# A minibinder on the sheet of holo-[acyl-carrier-protein] synthase

The binder covers a largely hydrophobic stretch of β-strands, rich in isoleucine and valine and bordered by polar and charged side chains. This surface belongs to holo-[acyl-carrier-protein] synthase from the TACK group. The 64-residue minibinder meets it with helix 2, helix 3 and the loop between them.

Target sequence: MIGEMGIGIDIIDVTRFAKIPYAEKKDFYKKIFLPSEIKYCLKYKNPYERFAGKFAIKEAVQKSINESISPLKIAVSHSHSKPQVRLLDKKKTDYLFIASISHDKKLAVAVVIAEKILKNVRK

Starting binder sequence: SPREYSPGEQRAVYERIRREVGPLLDPGSEVLLRKIHRALLAELDKPDLSSLLRAVKDAARQLQ

Backbone model:
């Protein structure tokens, strides 16, 4: 059954991450991003645009379901150059997320639509 | 920062959302449109409305 849909929007200034380079602040990044996310972002010439985008998506996810979830429990990957979101918390696995990201100057703009999957399984 | 949008300004933003995003959603998606409206008003002063709507429309197309 299609339940109520939520939306989250978040905007991140890319320079917030560029001013705290990964090599100097590894522990800060490890509190927000998964190892796979860090590896992905560091492959780019401008990794901080990618970090800001993933962070904006993580923030928008929390807004879309009105729940505070550790950013380390929100996995953001890319398939065919589009962001994909998965919750790593088993109690929160009943959501489908659609994410979009765009850039406006030095801003990363994330939009996340959340659809809760309501399924009663008695078996 | 404080944001003071008159009722007319808020209505104009909603009508633009309904015009531009509404056709990308299933019929009867008024609840989602109102949630989009609220979320956009909270962020509107940072990027301009067109930039916000571009991302919202992209997400809405993926629902199809």
């Amino acid at each position: 059954m299609i339940g109520e849909m939520g939306i989250g929007i978040d905007i991140i200034d890319v320079t917030r991450f560029a001013k705290i380079p990964y090599a100097e602040k590894k522990d800060f990044y490890k509190k927000i991003f998964l190892p796979s996310e860090i590896k992905y972002c560091l492959k780019y010439k401008n990794p901080y645009e990618r970090f800001a985008g993933k962070f904006a998506i993580k923030e928008a996810v929390q807004k879309s379901i009105n729940e505070s979830i550790s950013p380390l429990k929100i996995a953001v990957s890319h398939s065919h150059s589009k962001p994909q979101v998965r919750l790593l918390d088993k109690k929160k696995t009943d959501y489908l997320f659609i994410a979009s990201i765009s850039h406006d100057k030095k801003l990363a703009v994330a939009v996340v639509i959340a659809e809760k999957i309501l399924k009663n399984v008695r078996k | 920062s404080p944001r003071e949008y008159s009722p007319g300004e808020q209505r104009a933003v909603y009508e633009r959302i309904r015009r531009e995003v509404g056709p990308l959603l299933d019929p009867g998606s008024e609840v989602l449109l109102r949630k989009i409206h609220r979320a956009l008003l909270a962020e509107l002063d940072k990027p301009d409305l067109s930039s916000l709507l571009r991302a919202v429309k992209d997400a809405a197309r993926q629902l199809q």

Structures and outcomes alike are computed, so a prediction rather than an experiment settles each comparison. Each mutant carries one substitution in the binder and is compared with the reference, the best design so far, which is at first the starting sequence.

## Helix 2 along the isoleucine-rich strand

What does E to Y at position 43 do?

Result: The mutant is a far poorer predicted binder. Binder E43 lies against target I9 and I11 and forms a salt bridge with target K63, despite the like charge of target D10 nearby. Tyrosine is bulkier and cannot keep that ion pair, which may explain the loss, but the mutant cannot be placed reliably on the target.

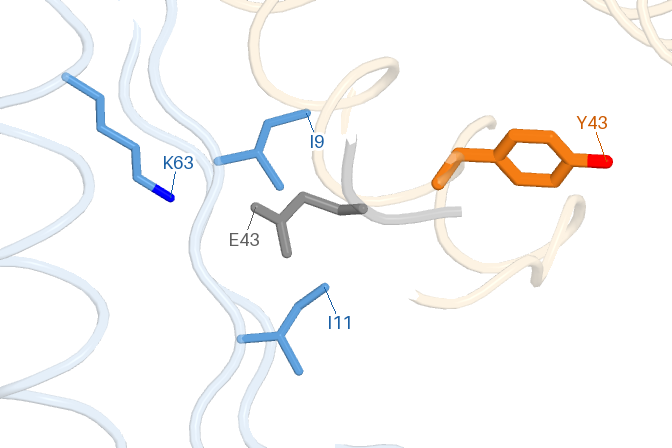
E to Y at position 43, overlaid on the reference pose, with the old side chain gray, the new one orange and target I9, I11 and K63 blue. The close-ups each come from a single predicted structure, whose polar contacts are dashed; the discussion ignores those that don't recur across predictions.

How does K to E at position 35 fare?

Result: The substitution is computed to be unfavorable. Binder K35 pairs with target E4 and donates a hydrogen bond to the backbone of target M5, whereas E35 only grazes target I7. Binder L32 also loses target M5, although binder P47 gains target V109. Reversing the charge probably loosens this end of the helix.

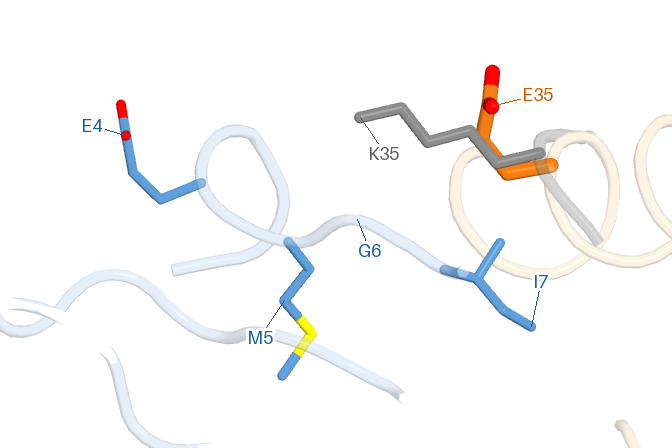
K to E at position 35, with target E4, M5, G6 and I7.

What follows from L to E at position 40?

Result: This mutant is predicted to bind far worse. Binder L40 rests on target I9, and no dependable bound arrangement emerges with glutamate. A likely cause is the cost of stripping water from a carboxylate beside a hydrophobic strand.

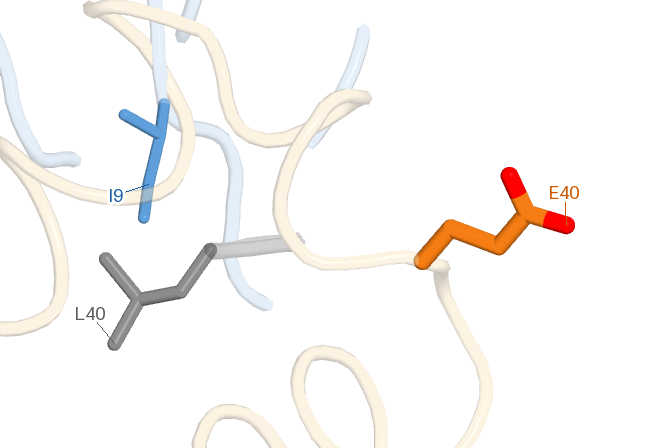
L to E at position 40, overlaid on the reference pose, with target I9.

## Helix 3 across the sheet

What is the effect of L to I at position 52?

Result: It is expected to help, and the mutant becomes the reference. Binder L52 only skims target I9, I11 and V109, while I52 settles against I9 and I11. Isoleucine branches closer to the backbone, which seems to suit this strand, even though binder L40 eases away from target I9.

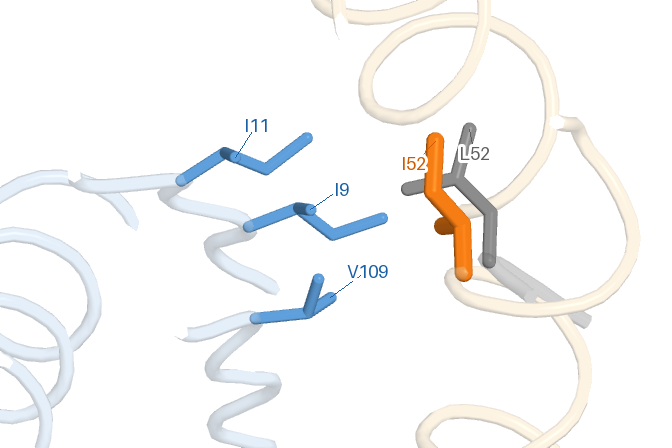
L to I at position 52, with target I9, I11 and V109.

How does L to D at position 63 compare with the reference?

Result: It is computed to be strongly unfavorable. Near the end of helix 3, binder L63 sits among target M5, I98 and I113. The mutant's placement is uncertain, but a short, charged aspartate is presumably a poor cover for this greasy patch.

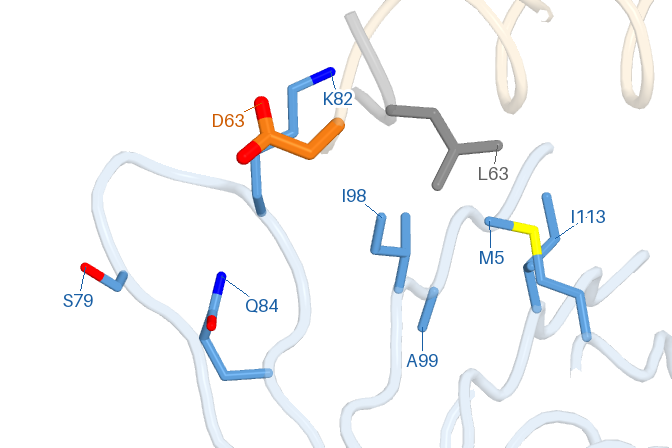
L to D at position 63, overlaid on the reference pose, with target residues including M5, I98 and I113.

Does D to E at position 58 matter?

Result: Predicted binding is about the same, so the reference keeps D58. That aspartate forms a salt bridge with target K82 and a hydrogen bond with target S100. The longer glutamate still leans on S100 but makes neither bond, suggesting that these polar links contribute little.

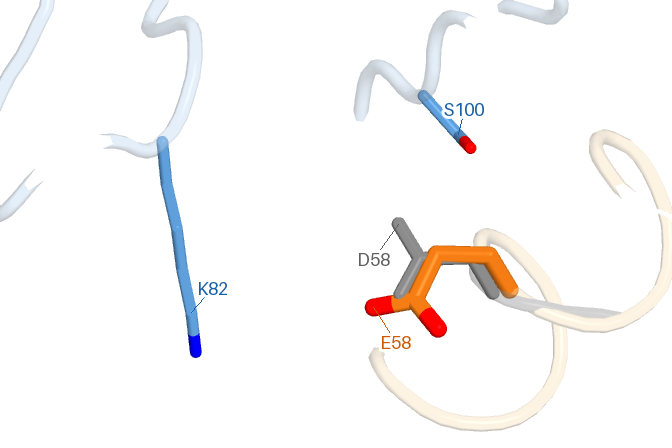
D to E at position 58, with target K82 and S100.

## Helix 2 and the adjoining loop

What happens with L to V at position 40?

Result: The mutant is a better predicted binder, and V40 joins I52 in the reference. Both leucine and valine make only glancing contact with target I9 here, so the contacts do not explain the gain.

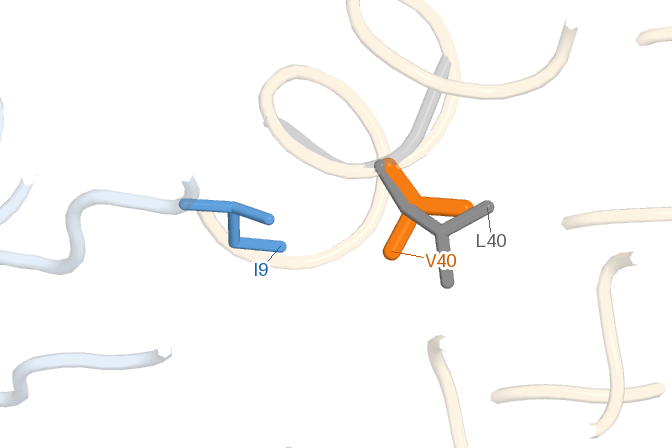
L to V at position 40, with target I9.

How does I to T at position 36 turn out?

Result: The substitution is computed to be roughly neutral and is not kept. Threonine lies against target I7 as isoleucine does, while binder L32 gains target I7 and binder A59 gains target V111. Threonine's similar branching may preserve enough of the fit.

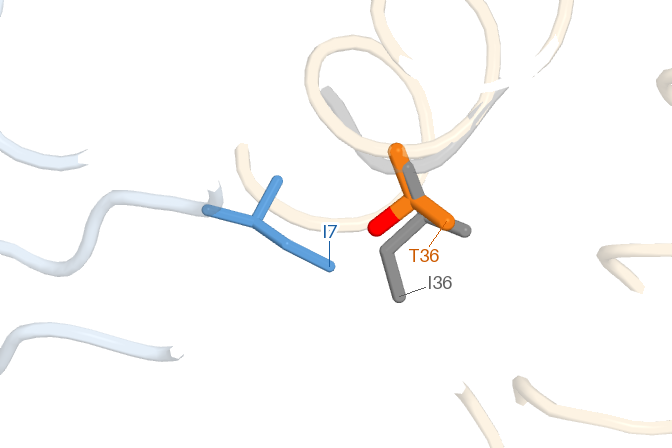
I to T at position 36, with target I7.

What does K to H at position 35 do?

Result: It is expected to hurt greatly. The salt bridge to target E4 and the hydrogen bond to the target M5 backbone disappear, leaving histidine just brushing target M5 and I7. Shorter and mostly uncharged, histidine apparently cannot replace lysine's long reach and positive tip, and neither can glutamate.

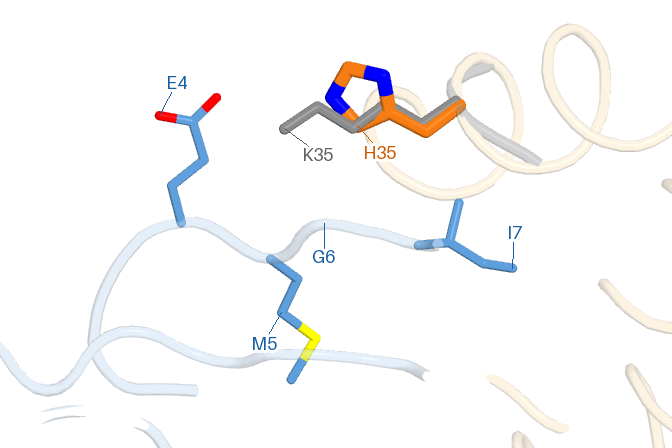
K to H at position 35, with target E4, M5, G6 and I7.

In the loop, what comes of P to A at position 47?

Result: The mutant is predicted to bind better and becomes the reference, now carrying V40, A47 and I52. Proline presses on target I11, D104 and L107, whereas alanine scarcely reaches I11 and L107. Binder A59 meanwhile gains target V111. Removing the rigid ring may let the loop and helix 3 settle more comfortably.

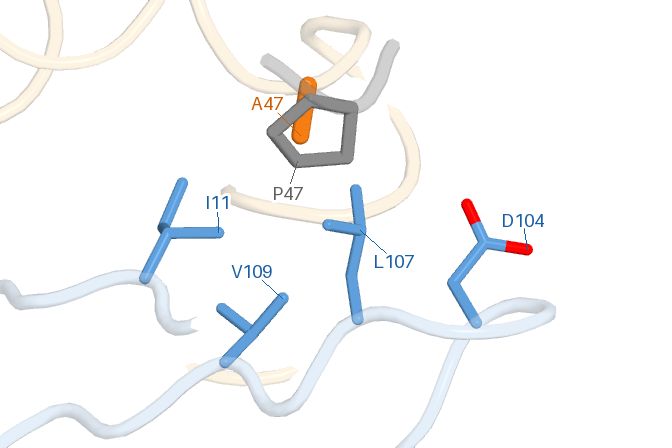
P to A at position 47, with target I11, D104, L107 and V109.

How does E to P at position 43 fare?

Result: Predicted binding is far worse. Proline keeps the contact with target I11 but gives up target I9 and the salt bridge to target K63, and binder A59 loses target V111. Like tyrosine, it removes the negative charge, and it may also distort helix 2.

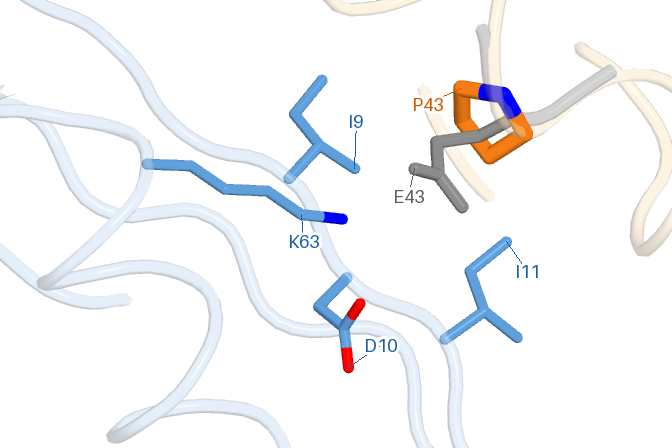
E to P at position 43, with target I9, D10, I11 and K63.

## The helix faces and their connecting loop

What is the effect of A to V at position 59?

Result: Little change is predicted, and the reference stays. On helix 3, binder A59 touches target V111 and I113, and valine adds target I98, A99 and S100. Binder A55, however, loses its backbone hydrogen bond to target S100, so gain and loss may cancel.

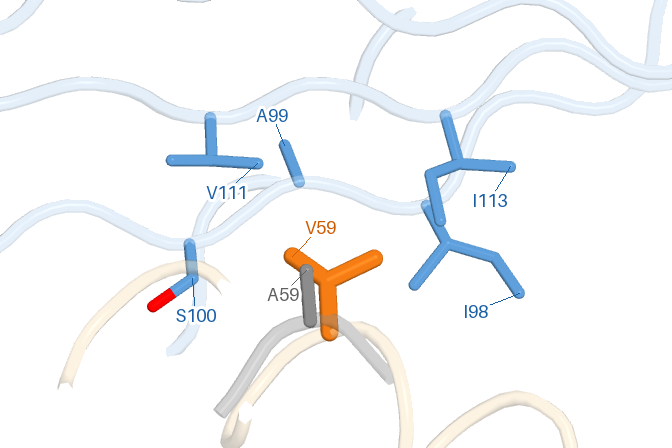
A to V at position 59, with target I98, A99, S100, V111 and I113.

What about A to L at position 47?

Result: The mutant is a comparable predicted binder, so A47 remains. Leucine fits against target I11 and D104 more closely than alanine does, and binder L32 gains target G6. In exchange, binder I52 loses target I9, and binder A55 loses target S100 and V111. Closer packing in the loop seems to come at the expense of helix 3.

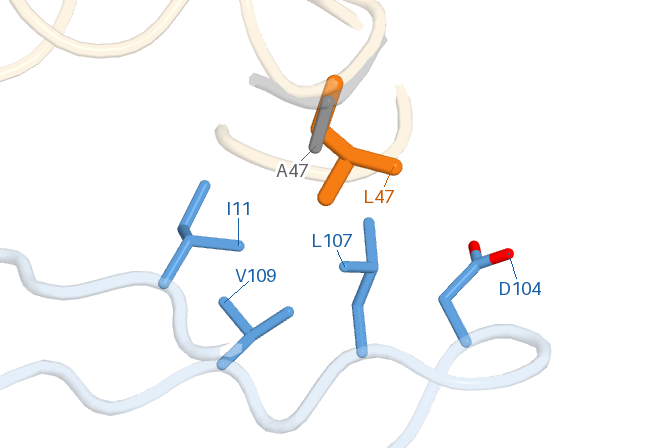
A to L at position 47, with target I11, D104, L107 and V109.

Does D to G at position 58 matter?

Result: It is expected neither to help nor to hurt, and is not carried forward. Aspartate hydrogen-bonds to target S100, which glycine hardly contacts. Together with the glutamate mutant, this suggests that the interface depends little on this side chain.

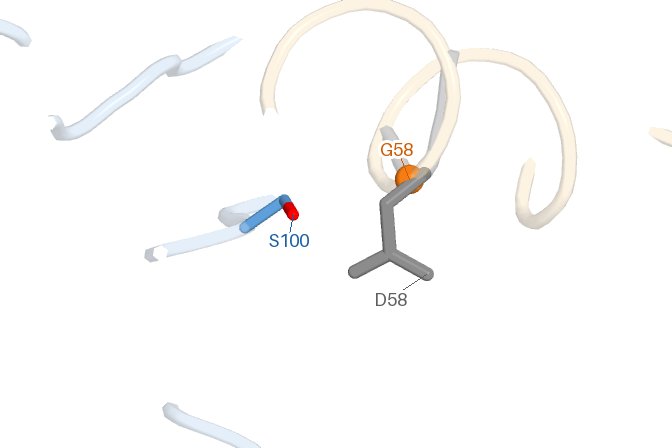
D to G at position 58, with target S100.

On helix 2, what follows from V to T at position 40?

Result: Computed binding is essentially unchanged, and V40 stays. Both side chains only graze target I9. Threonine has nearly the shape of valine, and its neutral hydroxyl appears acceptable where glutamate's charge is not.

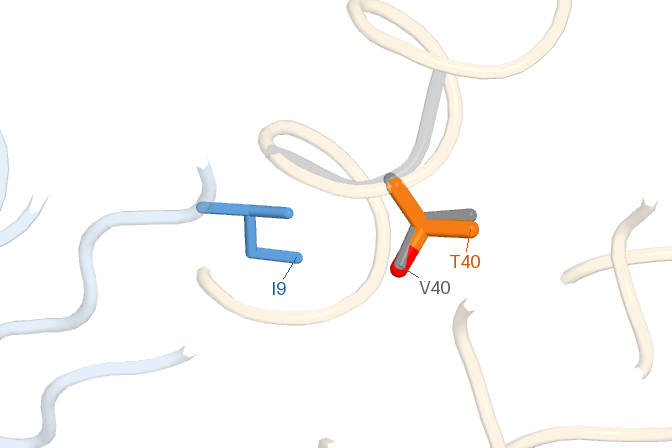
V to T at position 40, with target I9.

How does A to P at position 39 turn out?

Result: The mutant is a poorer predicted binder. Both residues rest on target I9, so the contacts offer no explanation. Proline lacks the backbone NH used in helical hydrogen bonding and may strain helix 2.

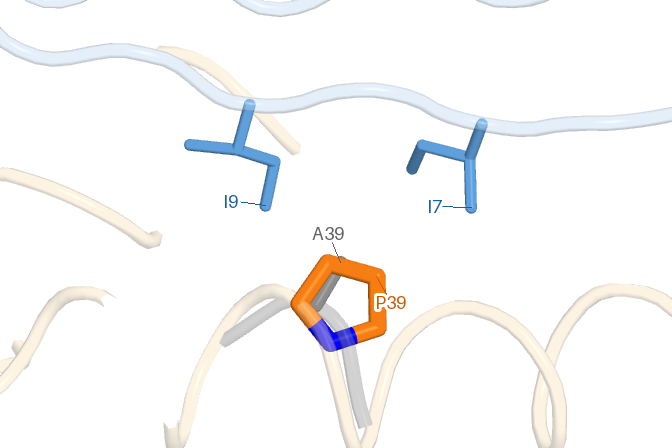
A to P at position 39, with target I7 and I9.

## Helix 3 beside target I113

What does A to K at position 60 do?

Result: The substitution is computed to be highly unfavorable. Binder A60 is only just in reach of target I113, while lysine lies against it. The added contact probably comes at the price of crowding a long, charged side chain into hydrophobic surroundings.

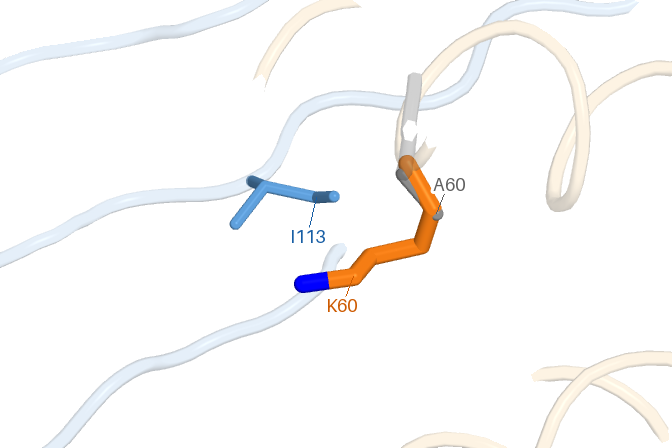
A to K at position 60, with target I113.

What happens with A to Y at position 59?

Result: The mutant is predicted to bind much worse. Tyrosine keeps target V111 and I113 and adds target I98, but binder A55 and V56 both lose V111, and A55 loses its hydrogen bond to target S100. New contacts from binder K35, K46 and A47 to target M5, D10 and I11, respectively, do not compensate. Since valine is tolerated, the larger ring probably wedges helix 3 away from the sheet.

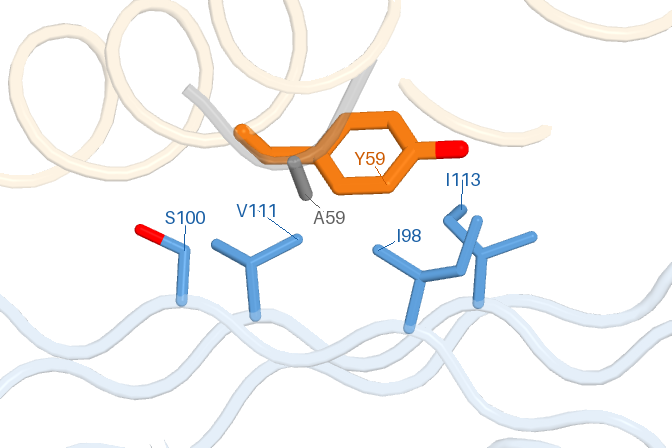
A to Y at position 59, with target I98, S100, V111 and I113.

## The whole interface

The best design of the series combines L to V at position 40, P to A at position 47 and L to I at position 52. It is predicted to bind far better than the starting design, and its interface is modelled with confidence.

Final binder sequence: SPREYSPGEQRAVYERIRREVGPLLDPGSEVLLRKIHRAVLAELDKADLSSILRAVKDAARQLQ

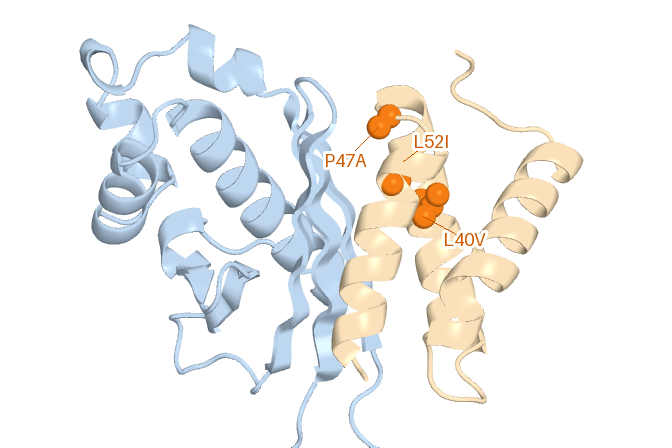
The final complex, with the target pale blue, the binder pale orange and the side chains that differ from the start as orange spheres.

The predictions favor a largely nonpolar face over the target's strands. Binder I52 covers target I9 and I11, and binder L63 covers target M5, I98 and I113. Between them, compact side chains at binder positions 55, 56 and 59 lie close to target V111. Position 59 accepts alanine or valine, position 36 isoleucine or threonine, and position 40 valine or threonine. In the loop, alanine is favored over proline at 47, with leucine about equal to alanine.

They also favor a lysine at binder position 35, within reach of the target M5 backbone, and a glutamate at 43, paired with target K63. Position 58 is permissive by comparison. The substitutions predicted to hurt are those that replace K35 or E43, put charge at 40, 60 or 63, place proline in helix 2, or set a bulky ring at 59.